# Shaping an antibody against a bacterial DUF5615 protein

This site on a bacterial DUF5615 domain-containing protein mixes nonpolar and polar side chains across helices, strands and loops. The antibody Fv must cover that surface without stranding polar groups away from water and hydrogen-bond partners. All structures and binding outcomes here are computed predictions, not measurements.

Target: MIKFLADENFNNQIVRGILRQNPDIDLVRVQDVNLSGFDDPTVLDWAAKQERIVLTHDVATMITFAYQRIQVGLSMPGLFEVSRRVPVGLAIEEIILIAECSLEGEWEGQVRFLPLR

Starting antibody: VH: QVQLVQSGAEVKKPGSSVKVSCKASGGSFSEYPISWVRQAPGQGLEWMGGILPLADVTNYAQKFQGRVTITADESTSTAYMELSSLRSEDTAVYYCARNGFGIIGGYITGDASSFIWGQGTTVTVSS VL: QSALTQPASVSASPGQSITISCTGTSSDIGGNNSVSWYQQHPGKAPKLLIFDVSKRASGVSHRFSGSKSGNTASLTISGLQAEDEADYYCSSFIPDLKIVFGTGTKVTVL

Predicted structure:
Amino acid sequence: MIKFLADENFNNQIVRGILRQNPDIDLVRVQDVNLSGFDDPTVLDWAAKQERIVLTHDVATMITFAYQRIQVGLSMPGLFEVSRRVPVGLAIEEIILIAECSLEGEWEGQVRFLPLR
Amino acid sequence: QVQLVQSGAEVKKPGSSVKVSCKASGGSFSEYPISWVRQAPGQGLEWMGGILPLADVTNYAQKFQGRVTITADESTSTAYMELSSLRSEDTAVYYCARNGFGIIGGYITGDASSFIWGQGTTVTVSS
Amino acid sequence: QSALTQPASVSASPGQSITISCTGTSSDIGGNNSVSWYQQHPGKAPKLLIFDVSKRASGVSHRFSGSKSGNTASLTISGLQAEDEADYYCSSFIPDLKIVFGTGTKVTVL
């Protein structure tokens, strides 16, 4: 099952809703792993070493560093944006579906905007 | 090859607005960050703002916040920059530029070697 | 975000080498490899010379080279020629789609 890291500003209602519906999903927050206040290159590097897809509400803050990782041959397991306009229930359903249906490594090098449909 | 073609020169009065267009031809548009950069006579390059149309994300330099609006029309592959409340110090050449990397099919694709400038649009603000 | 600092001008004779510095912070230069260099002749749009710190753009002479140490990027022009007389700008692509440009350097060939 693929793993996630929610960035520091990711909506906690989404995180709690995901874990309530499927407690087997491996999702941690930046604040849970002592990365609060760390810059985006450090967060992306930690996520890559943990094989985690990053969840964010604003991909533009991270895209230059995601690009830089790929250009030097470093791993980028995935970067997913959920717009703040997306209803919390839809975001929860979409992330759970992705977690349950994706192959490991499927999202390597990808930046995706949820919902996928 | 991708080209960025900008609208023609404009002469404007103080207090008015200008809207400059930047049309991408021969390649992808909405998947790439597009920047607007200006250069006053004898001065350096100054970033005004940027847009990533695919993500519907726009950001502006603090200096221009409230006066600049950057938009994109994906059906025509055209970006726009509108600067309002013009002053004489807004006299400059205005460039659009496209980043060399974008998000194609979900993948970060390309590199900065494909960074492209438009030809520039001269805006003159005078009474 | 402050502009990247470059010397205002540099001059040298044909055949000599020059180096143009571009100094920023750990966030825009030191920890960021999205550093580019542009050449601009009068009345023309800028032209990309160097990207990702040290990679030459297609068709750019091997006389141009780029490097970075700490918070300073450098452009070196070896074997200076008359056509190298131009303005030179560095840039860094930073978060939120921003490009930070250097203050610019006028190169004069004596």

Numbering is sequential along each chain. Antibody residues are marked heavy or light; all others belong to the target. Each candidate is built from and compared with the running best.

## Light Asn33→Tyr, Ser34→Asp and Asp96→Tyr

What do two tyrosines and a relocated acid do in CDR-L1 and CDR-L3?

Result: They are predicted to weaken binding greatly, so the start remains the running best. Light Tyr33 gains Phe65 packing and a backbone hydrogen bond to Gln68, but light Asp34 loses serine's bond to Gln68. Light Tyr96 trades a backbone bond with Ala60 for Thr61 packing. Bonds to Tyr67 and Thr64 also disappear, suggesting that the added packing cannot repay the polar losses.

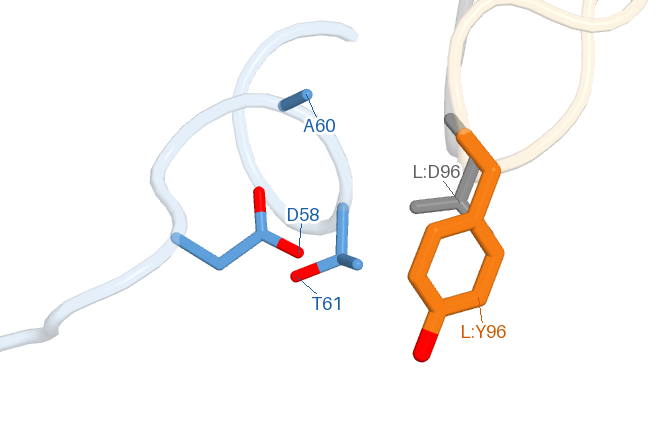
Light Asp96→Tyr beside Asp58, Ala60 and Thr61, with the old side chain gray, the new orange and target residues blue. Dashes in these pictures mark polar contacts in a single prediction; the discussion ignores those that don't recur across predictions.

## Heavy Tyr107→Gly; light Ser34→Gly and Phe93→Ala

How does trimming three side chains affect the complex?

Result: It is predicted to destabilize the complex severely and is discarded. Previously, heavy Tyr107 hydrogen-bonded to Gln110, light Ser34 to Gln68, and light Phe93 lay against Thr64. No reliable structure emerges to show which change matters most.

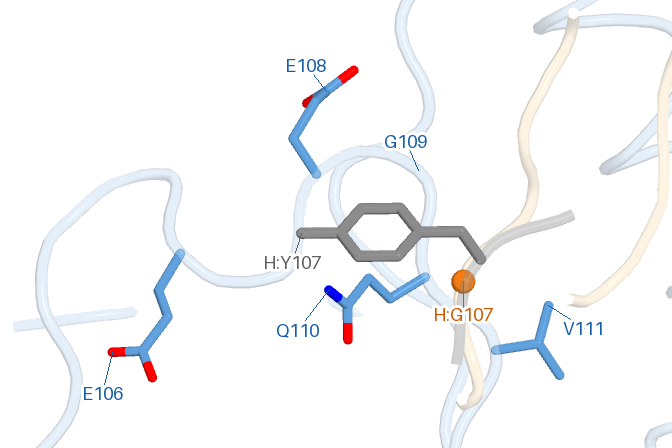
Heavy Tyr107→Gly near Gly109, Gln110 and Val111.

## Heavy Ala55→Gly and Gly110→Val

What if CDR-H2 loses a methyl group while CDR-H3 gains a branched side chain?

Result: The predicted effect is positive, and both changes carry forward. Heavy Val110 rests against Tyr67, which glycine only grazed, while heavy Gly55 largely releases Phe113. Covering the tyrosine ring may outweigh other lost contacts with Tyr67 and Ile70, though neither change is tested alone.

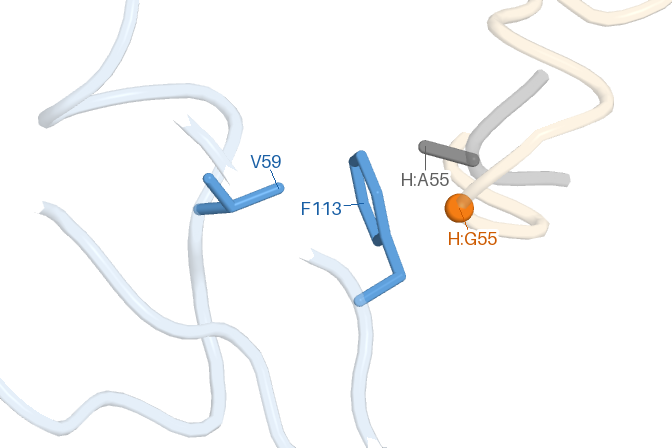
Heavy Ala55→Gly beside Val59 and Phe113.

## Heavy Gly105→Asp and Ile108→Tyr; light Asp96→Glu

How do larger residues fare in CDR-H3 and CDR-L3?

Result: They are predicted to weaken binding sharply and are dropped. The candidate cannot be placed with confidence. Heavy Ile108 had nestled against Ala66, Tyr67 and Val111, where tyrosine may be too bulky. Disturbing heavy Gly105's backbone bond to Arg112 or light Asp96's Thr61 contact could also contribute.

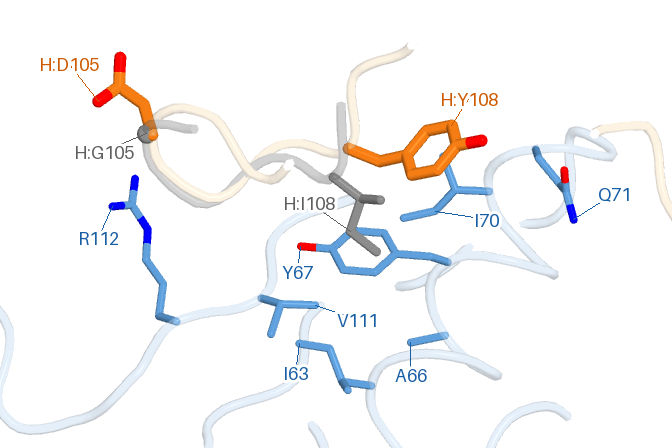
Heavy Ile108→Tyr and Gly105→Asp with Ala66, Tyr67, Val111 and Arg112.

## Light Phe93→Ala and Asp96→Gly

What follows when CDR-L3 sheds a ring and a charge?

Result: The predicted effect is neutral, and the running best stands. Light Phe93 now only brushes Thr64, as does alanine, so its ring appears dispensable here. Light Gly96 loosens the Thr61 contact, while heavy Leu52 gains one with Phe113.

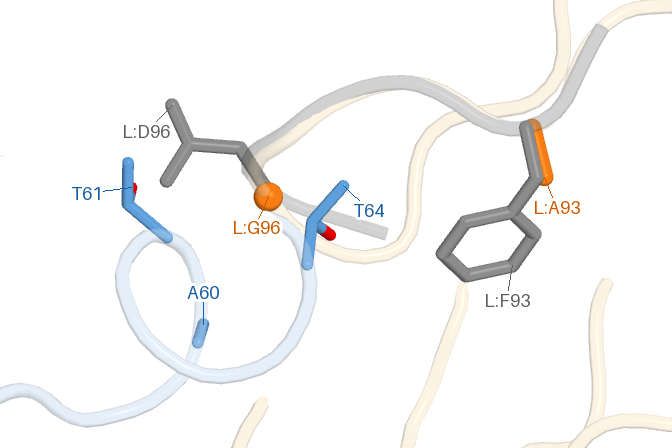
Light Asp96→Gly and Phe93→Ala near Ala60, Thr61 and Thr64.

## Heavy Tyr107→Phe; light Asn32→Phe

What happens when phenylalanine replaces two hydrogen-bonding side chains?

Result: The pair is predicted to strengthen binding and joins the running best. Heavy Phe107 loses the bond to Gln110 but still lies against Gly109 and Gln110. Light Phe32 exchanges a Gln68 bond for packing against Thr64 and Phe65. Burying nonpolar surface plausibly repays both lost bonds.

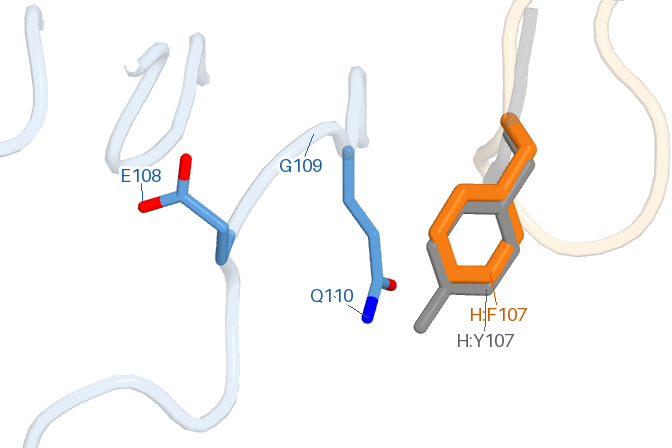
Heavy Tyr107→Phe beside Glu108, Gly109 and Gln110.

## Heavy Asn99→Asp; light Asn33→Ser and Asp96→Gly

How does an acid in CDR-H3 combine with two smaller light-chain residues?

Result: The combination is predicted to stabilize the complex, and all three changes are kept. Light Ser33 hydrogen-bonds to Gln71, which asparagine scarcely reached, and light Gly96 swaps Thr61 packing for a backbone bond with Ala60. Heavy residue 99 has no lasting target contact either way. CDR-H2 also gains contacts with Phe113, Ser83 and Asp58, so the benefit may be distributed.

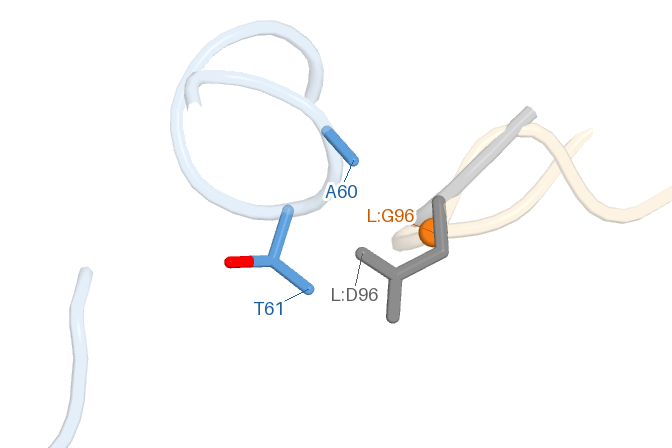
Light Asp96→Gly beside Ala60 and Thr61.

## Heavy Phe107→Glu; light Ser33→Asn and Ser34→Gly

What comes of exchanging a ring for an acid while altering CDR-L1?

Result: The predicted effect is strongly negative, and nothing is kept. Heavy Glu107 loses the packing against Gly109 and Gln110, and light Asn33 forfeits the Gln71 bond. These losses probably matter more than light residue 34, which makes no steady contact before or after.

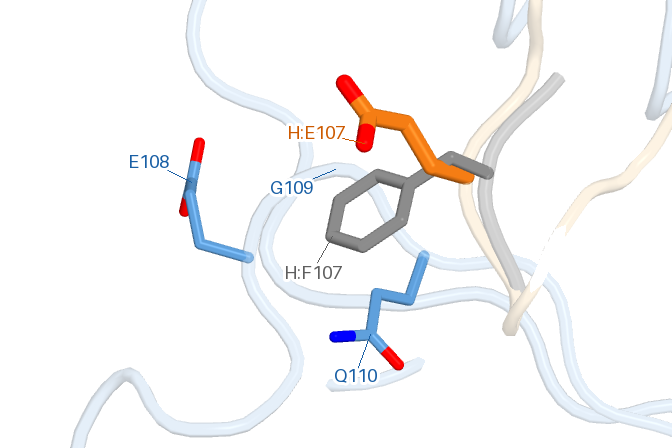
Heavy Phe107→Glu near Glu108, Gly109 and Gln110.

## Light Phe32→Ile and Phe93→Leu

How do branched hydrocarbons compare with rings in CDR-L1 and CDR-L3?

Result: They are predicted to weaken binding and are set aside. Light Ile32 keeps Gln68 but loses Thr64 and Phe65, suggesting that a broad ring spans this helix better. Light Leu93 loses only a marginal Thr64 contact.

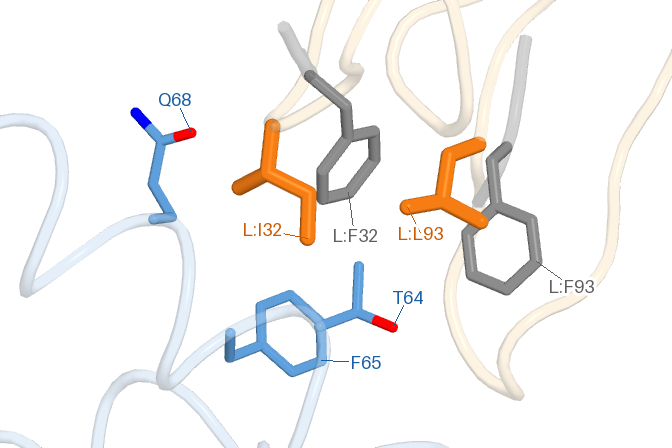
Light Phe32→Ile and Phe93→Leu with Thr64, Phe65 and Gln68.

## Heavy Phe101→Thr; light Ser33→Thr

What does threonine do in CDR-H3 and CDR-L1?

Result: Together the changes are predicted to destabilize the complex, so the running best holds. Light Thr33 preserves the hydrogen bond to Gln71. The likelier cost is heavy Thr101, which no longer reaches Ile63 as phenylalanine did.

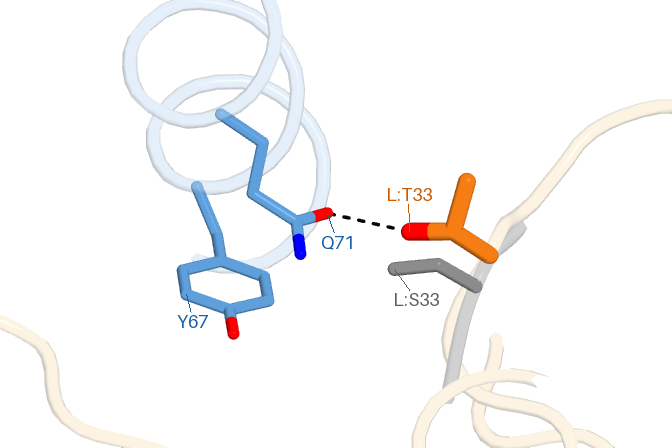
Light Ser33→Thr beside Tyr67 and Gln71.

## Light Ile94→Gly and Leu97→Ile

What if CDR-L3 loses one side chain and rebranches another?

Result: The predicted effect is negative, and neither change stays. Light residue 94 still skims Thr64 and light residue 97 still meets Ala60, so local contacts do not explain it. Farther away, heavy-chain contacts with Ser83, Asp58 and Ile63 lapse.

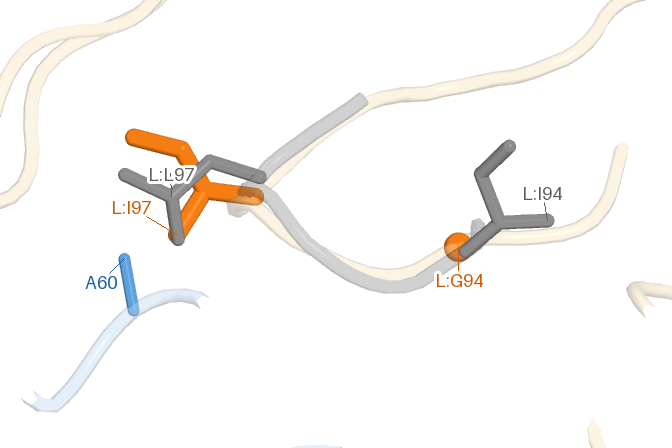
Light Leu97→Ile and Ile94→Gly with Ala60.

## Heavy Val57→Thr and Phe107→Lys

How do a hydroxyl in CDR-H2 and a positive charge in CDR-H3 fare?

Result: They are predicted to weaken binding and are discarded. Heavy Thr57 contacts Ala60 instead of Asp58, and heavy Asp56 loses its Ser83 bond. Heavy Lys107, like glutamate earlier, hardly meets Gly109, suggesting that this surface prefers a ring to either charge.

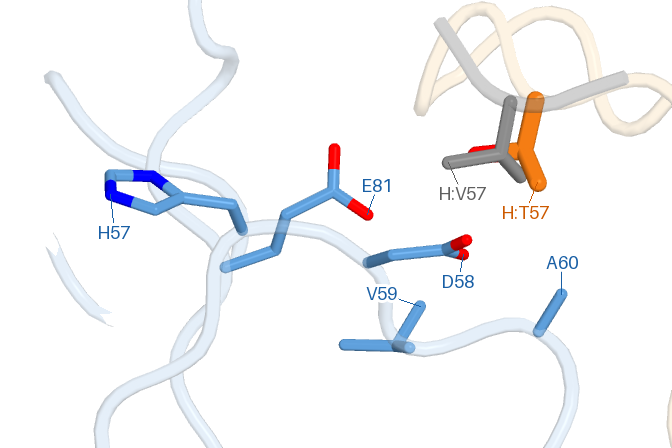
Heavy Val57→Thr near Asp58, Val59 and Ala60.

## Heavy Leu52→Ile, Leu54→Asp and Phe107→Tyr

What happens when two CDR-H2 leucines change and tyrosine returns?

Result: The trio is predicted to destabilize the complex greatly and is dropped. Its binding geometry is uncertain. Both leucines had covered Phe113, and tyrosine had already fitted against Gly109 and Gln110 in earlier designs. Suspicion therefore falls mainly on heavy Asp54, a charge where a nonpolar contact was.

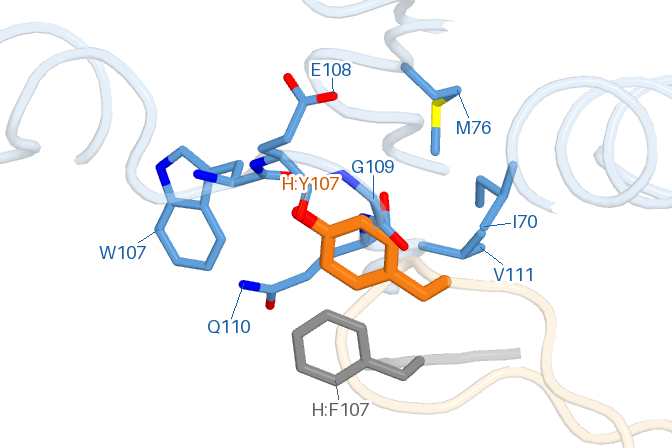
Heavy Phe107→Tyr, overlaid on the earlier design's pose, near Gly109, Gln110 and Val111.

## Heavy Asp56→Gly; light Gly31→Glu

What follows when CDR-H2 loses an acid and CDR-L1 gains one?

Result: The predicted effect is negative, leaving the running best unchanged. Heavy Gly56 loses aspartate's salt bridge with Arg85 and hydrogen bond to Ser83. Light Glu31 loses glycine's backbone bond to Gln68. Either change could be responsible.

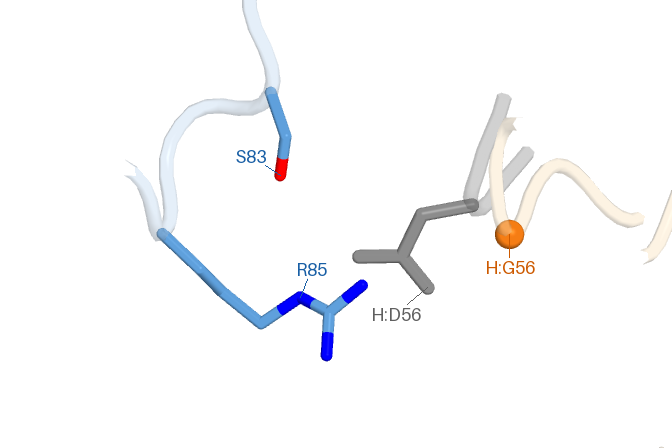
Heavy Asp56→Gly beside Ser83 and Arg85.

## What this target wants

The overall best carries heavy Ala55→Gly, Asn99→Asp, Tyr107→Phe and Gly110→Val, with light Asn32→Phe, Asn33→Ser and Asp96→Gly. Together they are predicted to strengthen binding greatly over the start.

Final antibody: VH: QVQLVQSGAEVKKPGSSVKVSCKASGGSFSEYPISWVRQAPGQGLEWMGGILPLGDVTNYAQKFQGRVTITADESTSTAYMELSSLRSEDTAVYYCARDGFGIIGGFITVDASSFIWGQGTTVTVSS VL: QSALTQPASVSASPGQSITISCTGTSSDIGGFSSVSWYQQHPGKAPKLLIFDVSKRASGVSHRFSGSKSGNTASLTISGLQAEDEADYYCSSFIPGLKIVFGTGTKVTVL

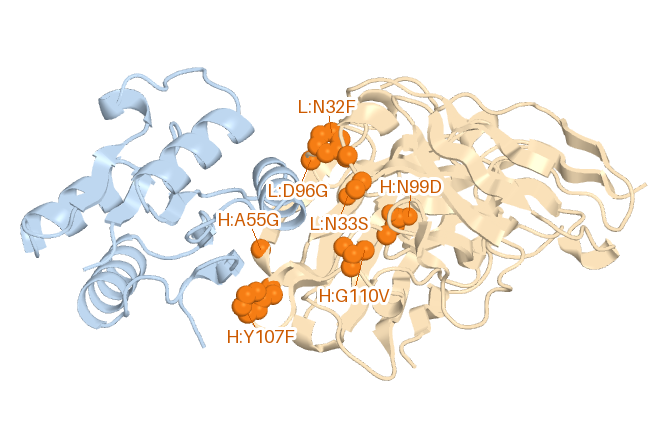
The final complex, with the target pale blue, the antibody pale orange and changed side chains as orange spheres.

On the heavy chain, the predictions favor nonpolar coverage: Leu52, Leu54 and Ile103 over target Phe113, Phe101 against target Ile63, Ile108 and Val110 against target Tyr67, and a ring at 107. Heavy Gly105 and Gly106 supply backbone bonds, and heavy Asp56 pairs with Arg85.

They also favor light Phe32 and Pro95 across target Thr64 and Phe65, a small hydroxyl side chain at light 33 for Gln71, and light Gly96 and Leu97 beside target Ala60.

The predictions disfavor charges at heavy 54 or 107, extra bulk at heavy 105 or 108, and losing the rings at heavy 101 or light 32. Because every candidate combines changes, these preferences remain inferences.